The target was Plasmid stabilization protein.

Target sequence: MRKVIFLSPAEEEMLETARFYESQATGLGDDFQAEVQRMVQSILLHPNAGSLLSEEIRRRILRKFPFGILYAVEPDSIIIVAVMHLRRKPYYWKDRF

Starting binder, a nanobody numbered sequentially along its chain: QVQLQESGGGLVQSGGSLRLSCAASRNGSRLLLMGWYRQAPGNQRELVASIWNFGISNYVDSVKGRFTISRDIAENTVYLQMNSLNPEDTAVYYCKGIGFSRKKLEDYWGKGTQVTVSS

Folding the sequences together gives this model.
Amino acid sequence: MRKVIFLSPAEEEMLETARFYESQATGLGDDFQAEVQRMVQSILLHPNAGSLLSEEIRRRILRKFPFGILYAVEPDSIIIVAVMHLRRKPYYWKDRF
Amino acid sequence: QVQLQESGGGLVQSGGSLRLSCAASRNGSRLLLMGWYRQAPGNQRELVASIWNFGISNYVDSVKGRFTISRDIAENTVYLQMNSLNPEDTAVYYCKGIGFSRKKLEDYWGKGTQVTVSS
Repeated sequence: MRKVIFLSPAEEEMLETARFYESQATGLGDDFQAEVQRMVQSILLHPNAGSLLSEEIRRRILRKFPFGILYAVEPDSIIIVAVMHLRRKPYYWKDRF
Repeated sequence: QVQLQESGGGLVQSGGSLRLSCAASRNGSRLLLMGWYRQAPGNQRELVASIWNFGISNYVDSVKGRFTISRDIAENTVYLQMNSLNPEDTAVYYCKGIGFSRKKLEDYWGKGTQVTVSS
């Protein structure tokens, strides 16, 4: 099974988003992080299921939150490039990978 | 309130290895993310490695392939295996935890442990 590695900007996005949702309602930040966890497990099982946004970057969309998980597939790892709110500027993450 | 206790620091020769441990108090099961930061004199504290409660990790480029972070959820403990140490790794290493508390996500820091790598 591949390892999953967050790029630092993606980790920051996840933490900031979890912090935001928890401030909106108790437990909502934890619900967000749990949904990201389930999506990452799905990506590990089906790494090529995400839609290609570029030659190297795929995207899966969370069911309950307006966020996409952007990732690259490497031989030994899945690299999480962004935890992206779907209303952000397209390709703001382009220089991370 | 979560308290973090580091151990495993010390003096080691260049090329050597150390294993750091950070134990979290009884409320550590609430920690979403644990990790290690380091600070050399005159520098800002920088991320070394972090690990989520479900095993996703992050590393700064300078330690990739040499350091390994791991976490024992049952023991509320995070470890940093440091191999191929060089003098530039000399720093105080701080354990960090991030967890939910009373409608917010809070940061917790240990007091630090010194790692010194001699030439």

All structures and binding outcomes here were predicted by computation, and none has been measured.

## Variant 1: S50->Y

The CDR2 mutation S50->Y in the binder left predicted binding about as it was. Tyrosine kept the serine's hydrogen bond to target E11 and also packed against that residue. Gains and losses elsewhere may have cancelled: binder F54 reached target F6, for example, while binder N58 lost its hydrogen bond to target S8. Serine was retained.

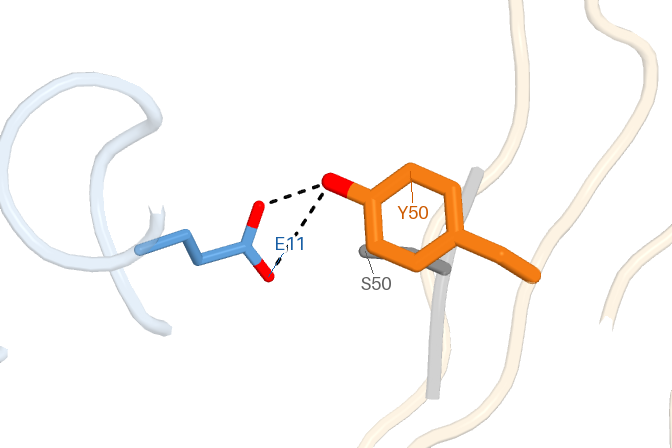
S50->Y beside target E11, with the old side chain gray, the new one orange and the target blue. Throughout, dashed lines are the polar contacts of just the one model drawn; the text goes by what most predictions agree on, which may be fewer bonds.

## Variant 2: N58->Y

Following N58->Y in CDR2, the target was predicted to be bound far worse than by the starting design. The asparagine had hydrogen-bonded to S8 and E11 on a target helix, whereas the tyrosine variant could not be placed reliably. A bulky ring probably could not reproduce those short polar links, and the mutation was dropped.

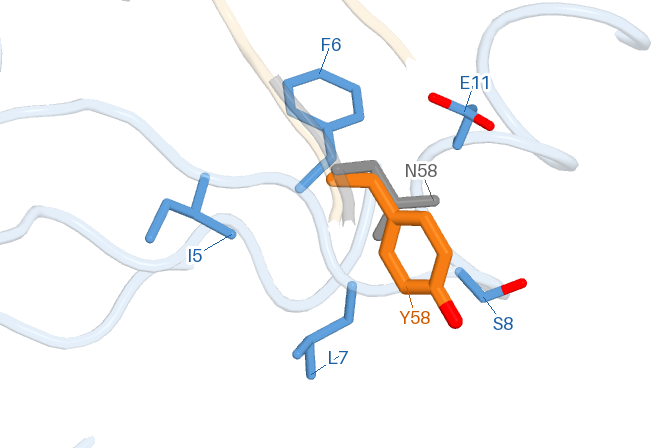
N58->Y with target I5, F6, L7, S8 and E11.

## Variant 3: L33->P

L33->P in CDR1 was predicted to strongly disfavor complex formation. Leucine had rested against target L15, and with proline no dependable binding geometry emerged. Proline has less nonpolar reach and restricts the backbone, either of which could explain the loss. Leucine stayed.

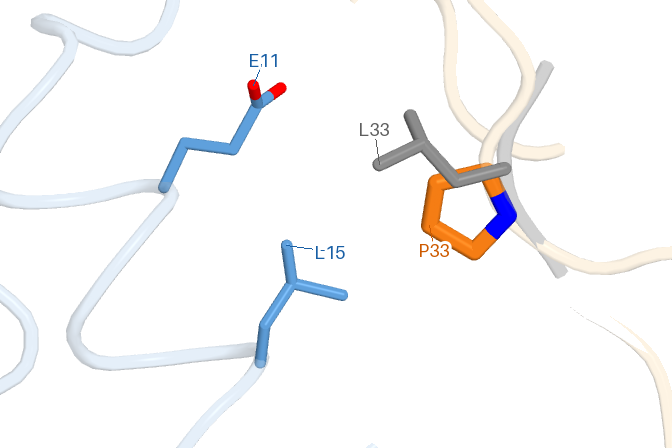
L33->P laid onto the earlier design's pose, with target E11 and L15.

## Variant 4: N53->Y

The CDR2 mutation N53->Y greatly weakened predicted binding and was discarded. Asparagine had only grazed target Q33, yet the variant had no well-defined position on the target. So slight a contact did not account for so large an effect.

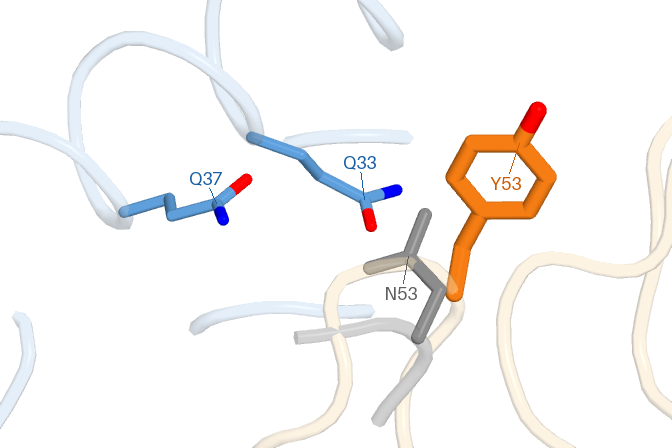
N53->Y near target Q33 and Q37.

## Variant 5: L32->N

Following L32->N in CDR1, the target was predicted to be bound better than by the starting design. Leucine had simply leaned on target Q33, while asparagine hydrogen-bonded to target D30 and Q33. An amide, able to donate and accept hydrogen bonds, apparently suited this polar stretch of helix better than a hydrocarbon did. Binder W52 also gained contact with target Q33, and binder F100 with target A18. This variant became the best design so far.

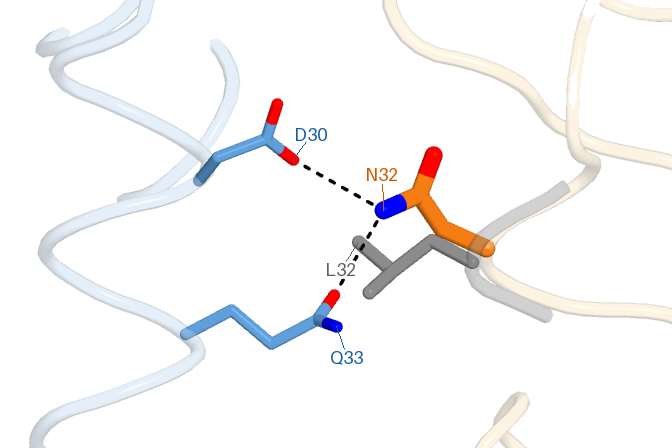
L32->N with target D30 and Q33.

## Variant 6: N58->Q

N58->Q was computed to disfavor the complex heavily and was not kept. Asparagine had hydrogen-bonded to target S8 and E11 and lain against E11, but glutamine gave no trustworthy arrangement. Since it carries the same amide on a slightly longer arm, this result and the tyrosine one suggested that the site demanded a particular reach as well as polarity.

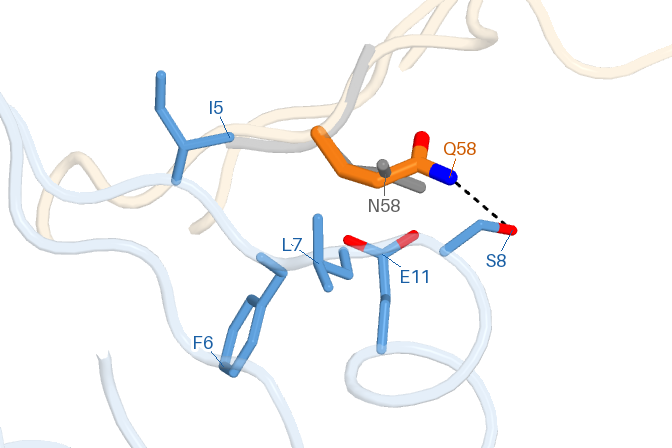
N58->Q with target I5, F6, L7, S8 and E11.

## Variant 7: I56->L

The conservative CDR2 mutation I56->L sharply weakened predicted binding. Isoleucine had nestled among V4 and F6 of the target's strand and V40 of a target helix. With leucine, the binder's placement became uncertain. The residues are isomers, so this hydrophobic patch seemed sensitive to where the side chain branched. Isoleucine was retained.

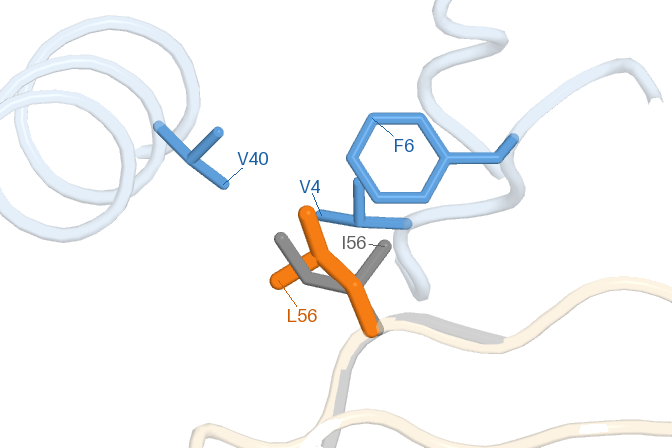
I56->L among target V4, F6 and V40.

## Variant 8: F100->S

Following F100->S in CDR3, the target was expected to be bound about as well as by the best design so far. The ring had covered target A18, E22, G29 and D30, and serine replaced this with a hydrogen bond to D30. Binder L105 picked up target A18 and E22, and binder D107 formed a salt bridge with target R19, although binder N53 and F54 lost contacts with target Q33. The new interactions plausibly offset the missing ring, but the mutation was not carried forward.

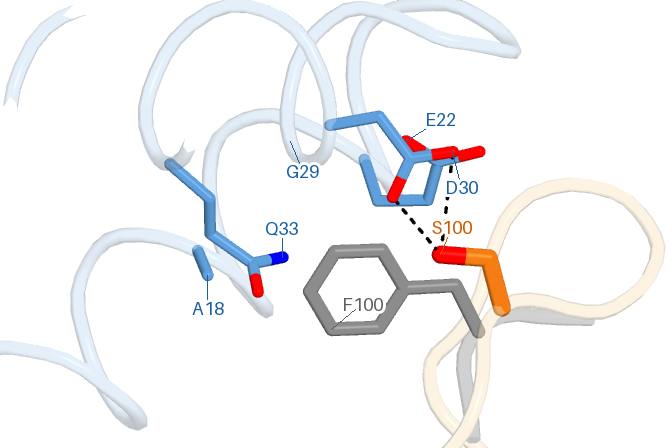
F100->S with target A18, E22, G29, D30 and Q33.

## Variant 9: W52->K

W52->K in CDR2 was predicted to make complex formation far less favorable. Tryptophan had spanned target F6, E11, M14, L15 and Q33 while hydrogen-bonding to E11. The lysine variant found no convincing fit and was set aside. Any attraction between lysine and the glutamate was presumably a poor substitute for the broad indole surface.

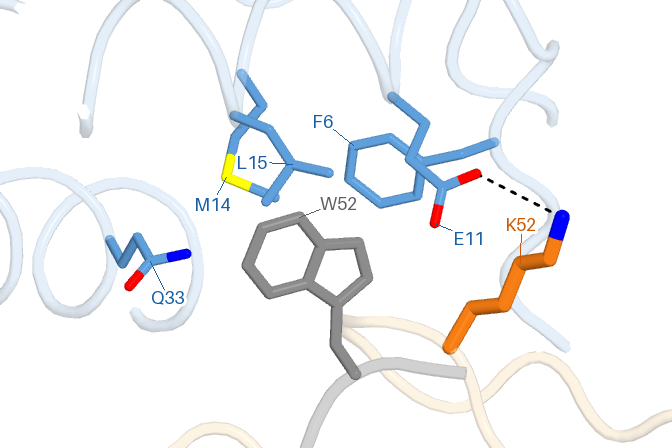
W52->K with target F6, E11, M14, L15 and Q33.

## Variant 10: S57->F

The CDR2 mutation S57->F greatly weakened modelled binding. The serine's backbone had hydrogen-bonded to the backbone of target V4 and F6, as neighboring strands do in a sheet. Phenylalanine has the same backbone groups, yet no reliable complex resulted, perhaps because its bulk disturbed the alignment. Serine stayed.

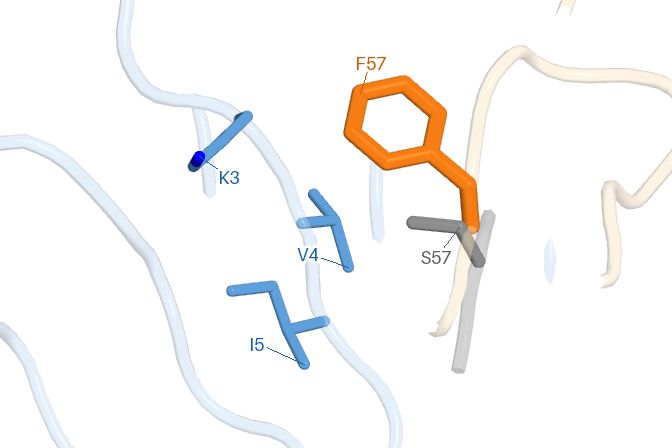
S57->F alongside target K3, V4 and I5.

## Variant 11: G55->V

Following G55->V in CDR2, predicted binding was far worse than for the best design so far. Glycine had merely brushed target V4, which did not explain why the valine variant could not be positioned with confidence. The loop may have needed a backbone shape that glycine adopts easily and valine resists. Glycine was kept.

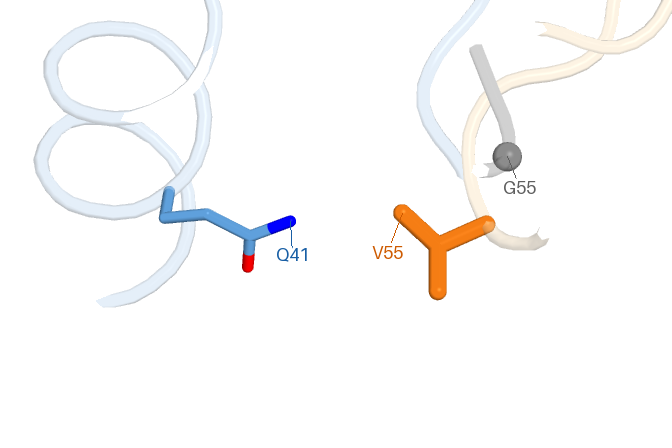
G55->V near target Q41.

## Variant 12: L33->F

L33->F was expected to disfavor complex formation severely and was rejected. Leucine had lain against target E11 and L15, while phenylalanine left the binding geometry unresolved. With both proline and an aromatic ring faring badly, the position appeared to call for leucine's particular size and shape.

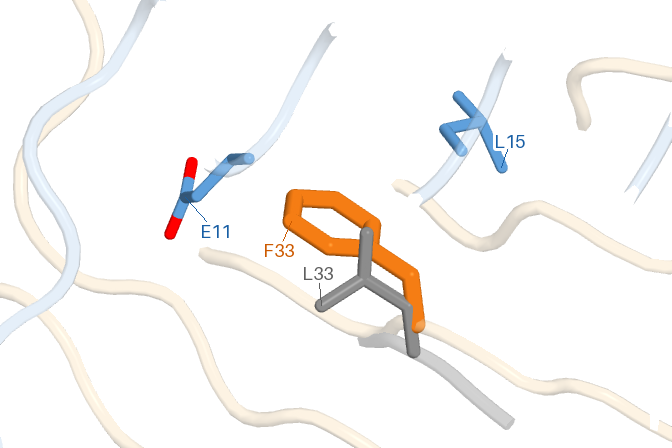
L33->F with target E11 and L15.

## Variant 13: W52->V

The mutation W52->V in the binder also weakened predicted binding greatly. Tryptophan's contacts with target F6, E11, M14, L15 and Q33 gave way to a complex too uncertain to interpret. Valine is hydrophobic but short, and its side chain cannot hydrogen-bond. Like lysine, it probably could not fill the space left by the indole, so tryptophan remained.

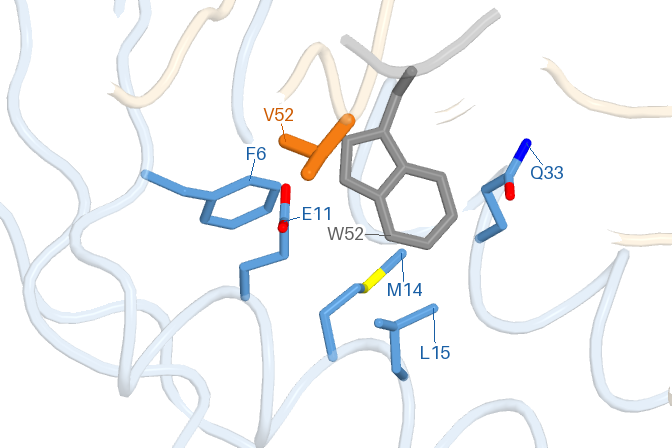
W52->V laid onto the earlier design's pose, with target F6, E11, M14, L15 and Q33.

## Variant 14: F100->I

Following F100->I, the target was predicted to be bound better than by the best design so far. Isoleucine kept the contacts with target A18 and E22 and exchanged G29 and D30 for R19. Nearby, binder R102 gained a hydrogen bond from its backbone to target R19, contact with target E22 and a hydrogen bond to the backbone of target S23.

There were costs, as binder N32 lost its bond to target D30, and binder W52 and N53 lost contacts with target Q33. A compact, branched side chain may have seated CDR3 against the target helix bearing A18 well enough to outweigh them. F100->I was carried forward with L32->N.

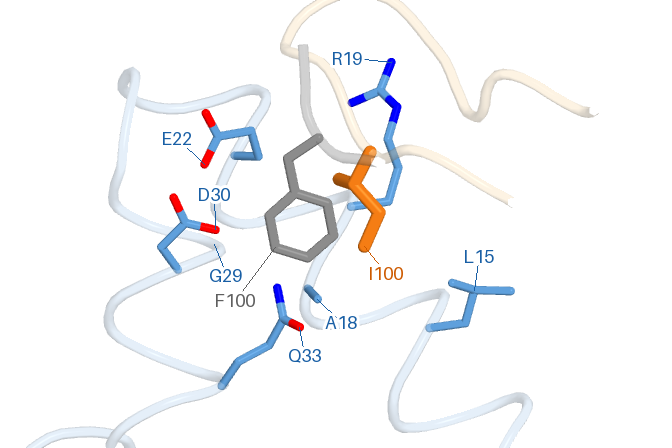
F100->I with target L15, A18, R19, E22, G29, D30 and Q33.

## Variant 15: K104->H

K104->H in CDR3 was predicted to favor complex formation and joined the best design so far. Lysine had made only glancing contact with target R19, and histidine had no persistent partner. Elsewhere, binder F54 gained contact with target F6, while binder R102 lost its backbone bond to target R19. Removing a positive charge near that arginine may have helped, but the contacts offered no clear explanation.

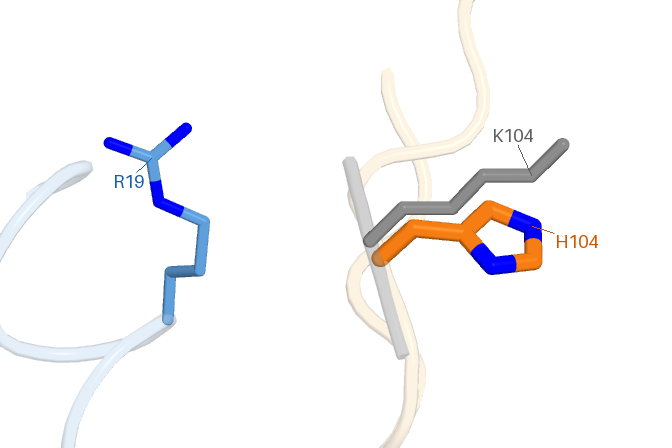
K104->H near target R19.

## Variant 16: I100->M

The CDR3 mutation I100->M greatly weakened computed binding. In the best design so far, isoleucine lay against target L15, A18, R19 and E22, whereas methionine reached only A18. Binder F54 also lost target F6, and binder I56 lost target I5. The flexible, unbranched chain seemingly supplied neither the packing of isoleucine or phenylalanine nor the compensating hydrogen bond of serine. Isoleucine was retained.

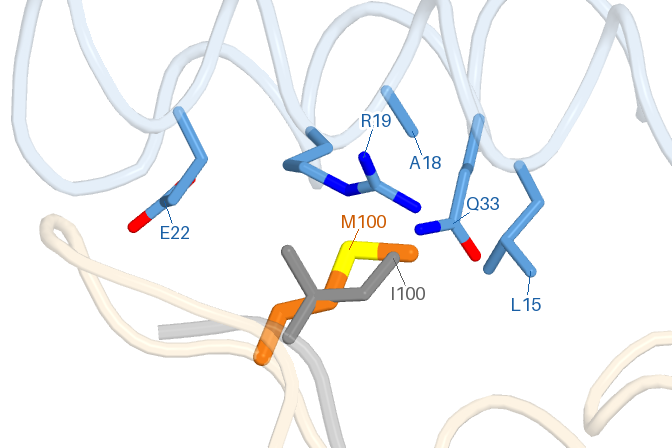
I100->M with target L15, A18, R19, E22 and Q33.

## Variant 17: R102->M

Following R102->M in CDR3, the target was predicted to be bound about as well as by the best design so far. In that design, arginine hydrogen-bonded to the backbone of target Q24 and rested on target loop residues A25 and T26. Methionine lay instead against E22 and S23 of the adjoining target helix. The exchange appeared roughly even, and arginine stayed.

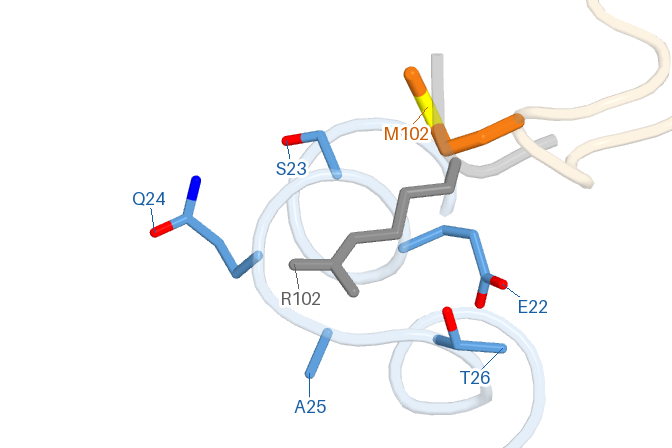
R102->M with target E22, S23, Q24, A25 and T26.

## What the target wanted from a binder

The best design overall carried L32->N, F100->I and K104->H, and was predicted to bind far better than the starting nanobody, with a confidently modelled interface.

Final sequence: QVQLQESGGGLVQSGGSLRLSCAASRNGSRLNLMGWYRQAPGNQRELVASIWNFGISNYVDSVKGRFTISRDIAENTVYLQMNSLNPEDTAVYYCKGIGISRKHLEDYWGKGTQVTVSS

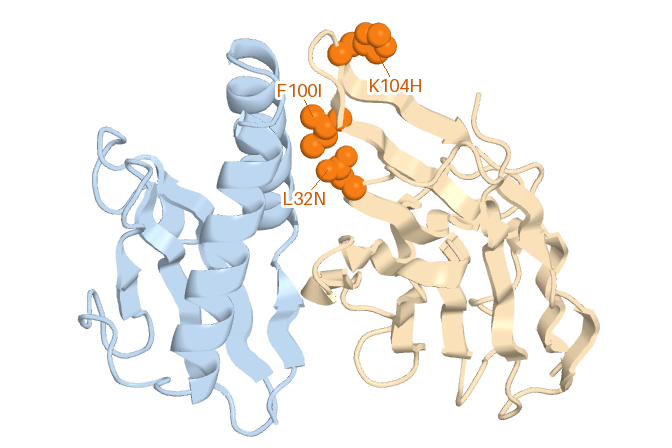
The whole final complex, with the target pale blue, the binder pale orange and the side chains that differ from the start as orange spheres.

The predictions favored an interface anchored by the binder's original CDR2. Tryptophan at 52 covered target F6, M14 and L15 and hydrogen-bonded to target E11, as did the short polar side chains of binder S50 and N58. Binder F54 and I56 added nonpolar packing around target F6, and binder S57 paired with the target's strand through its backbone.

In CDR1, the predictions preferred asparagine at 32, facing target Q33, and leucine at 33, against target E11. Binder R30 added a salt bridge with target D30. In CDR3, they favored branched isoleucine at 100, against the target helix from L15 to E22, and histidine over lysine at 104. Binder positions 50 and 102 each tolerated the substitution tried, without gain.

The changes to avoid, by these predictions, were removing the binder's indole at 52, enlarging residues 53, 55, 57 or 58, and placing proline or phenylalanine at 33. Even N58->Q, I56->L and I100->M were strongly disfavored, suggesting that this target required the fitting shape as much as the fitting chemistry.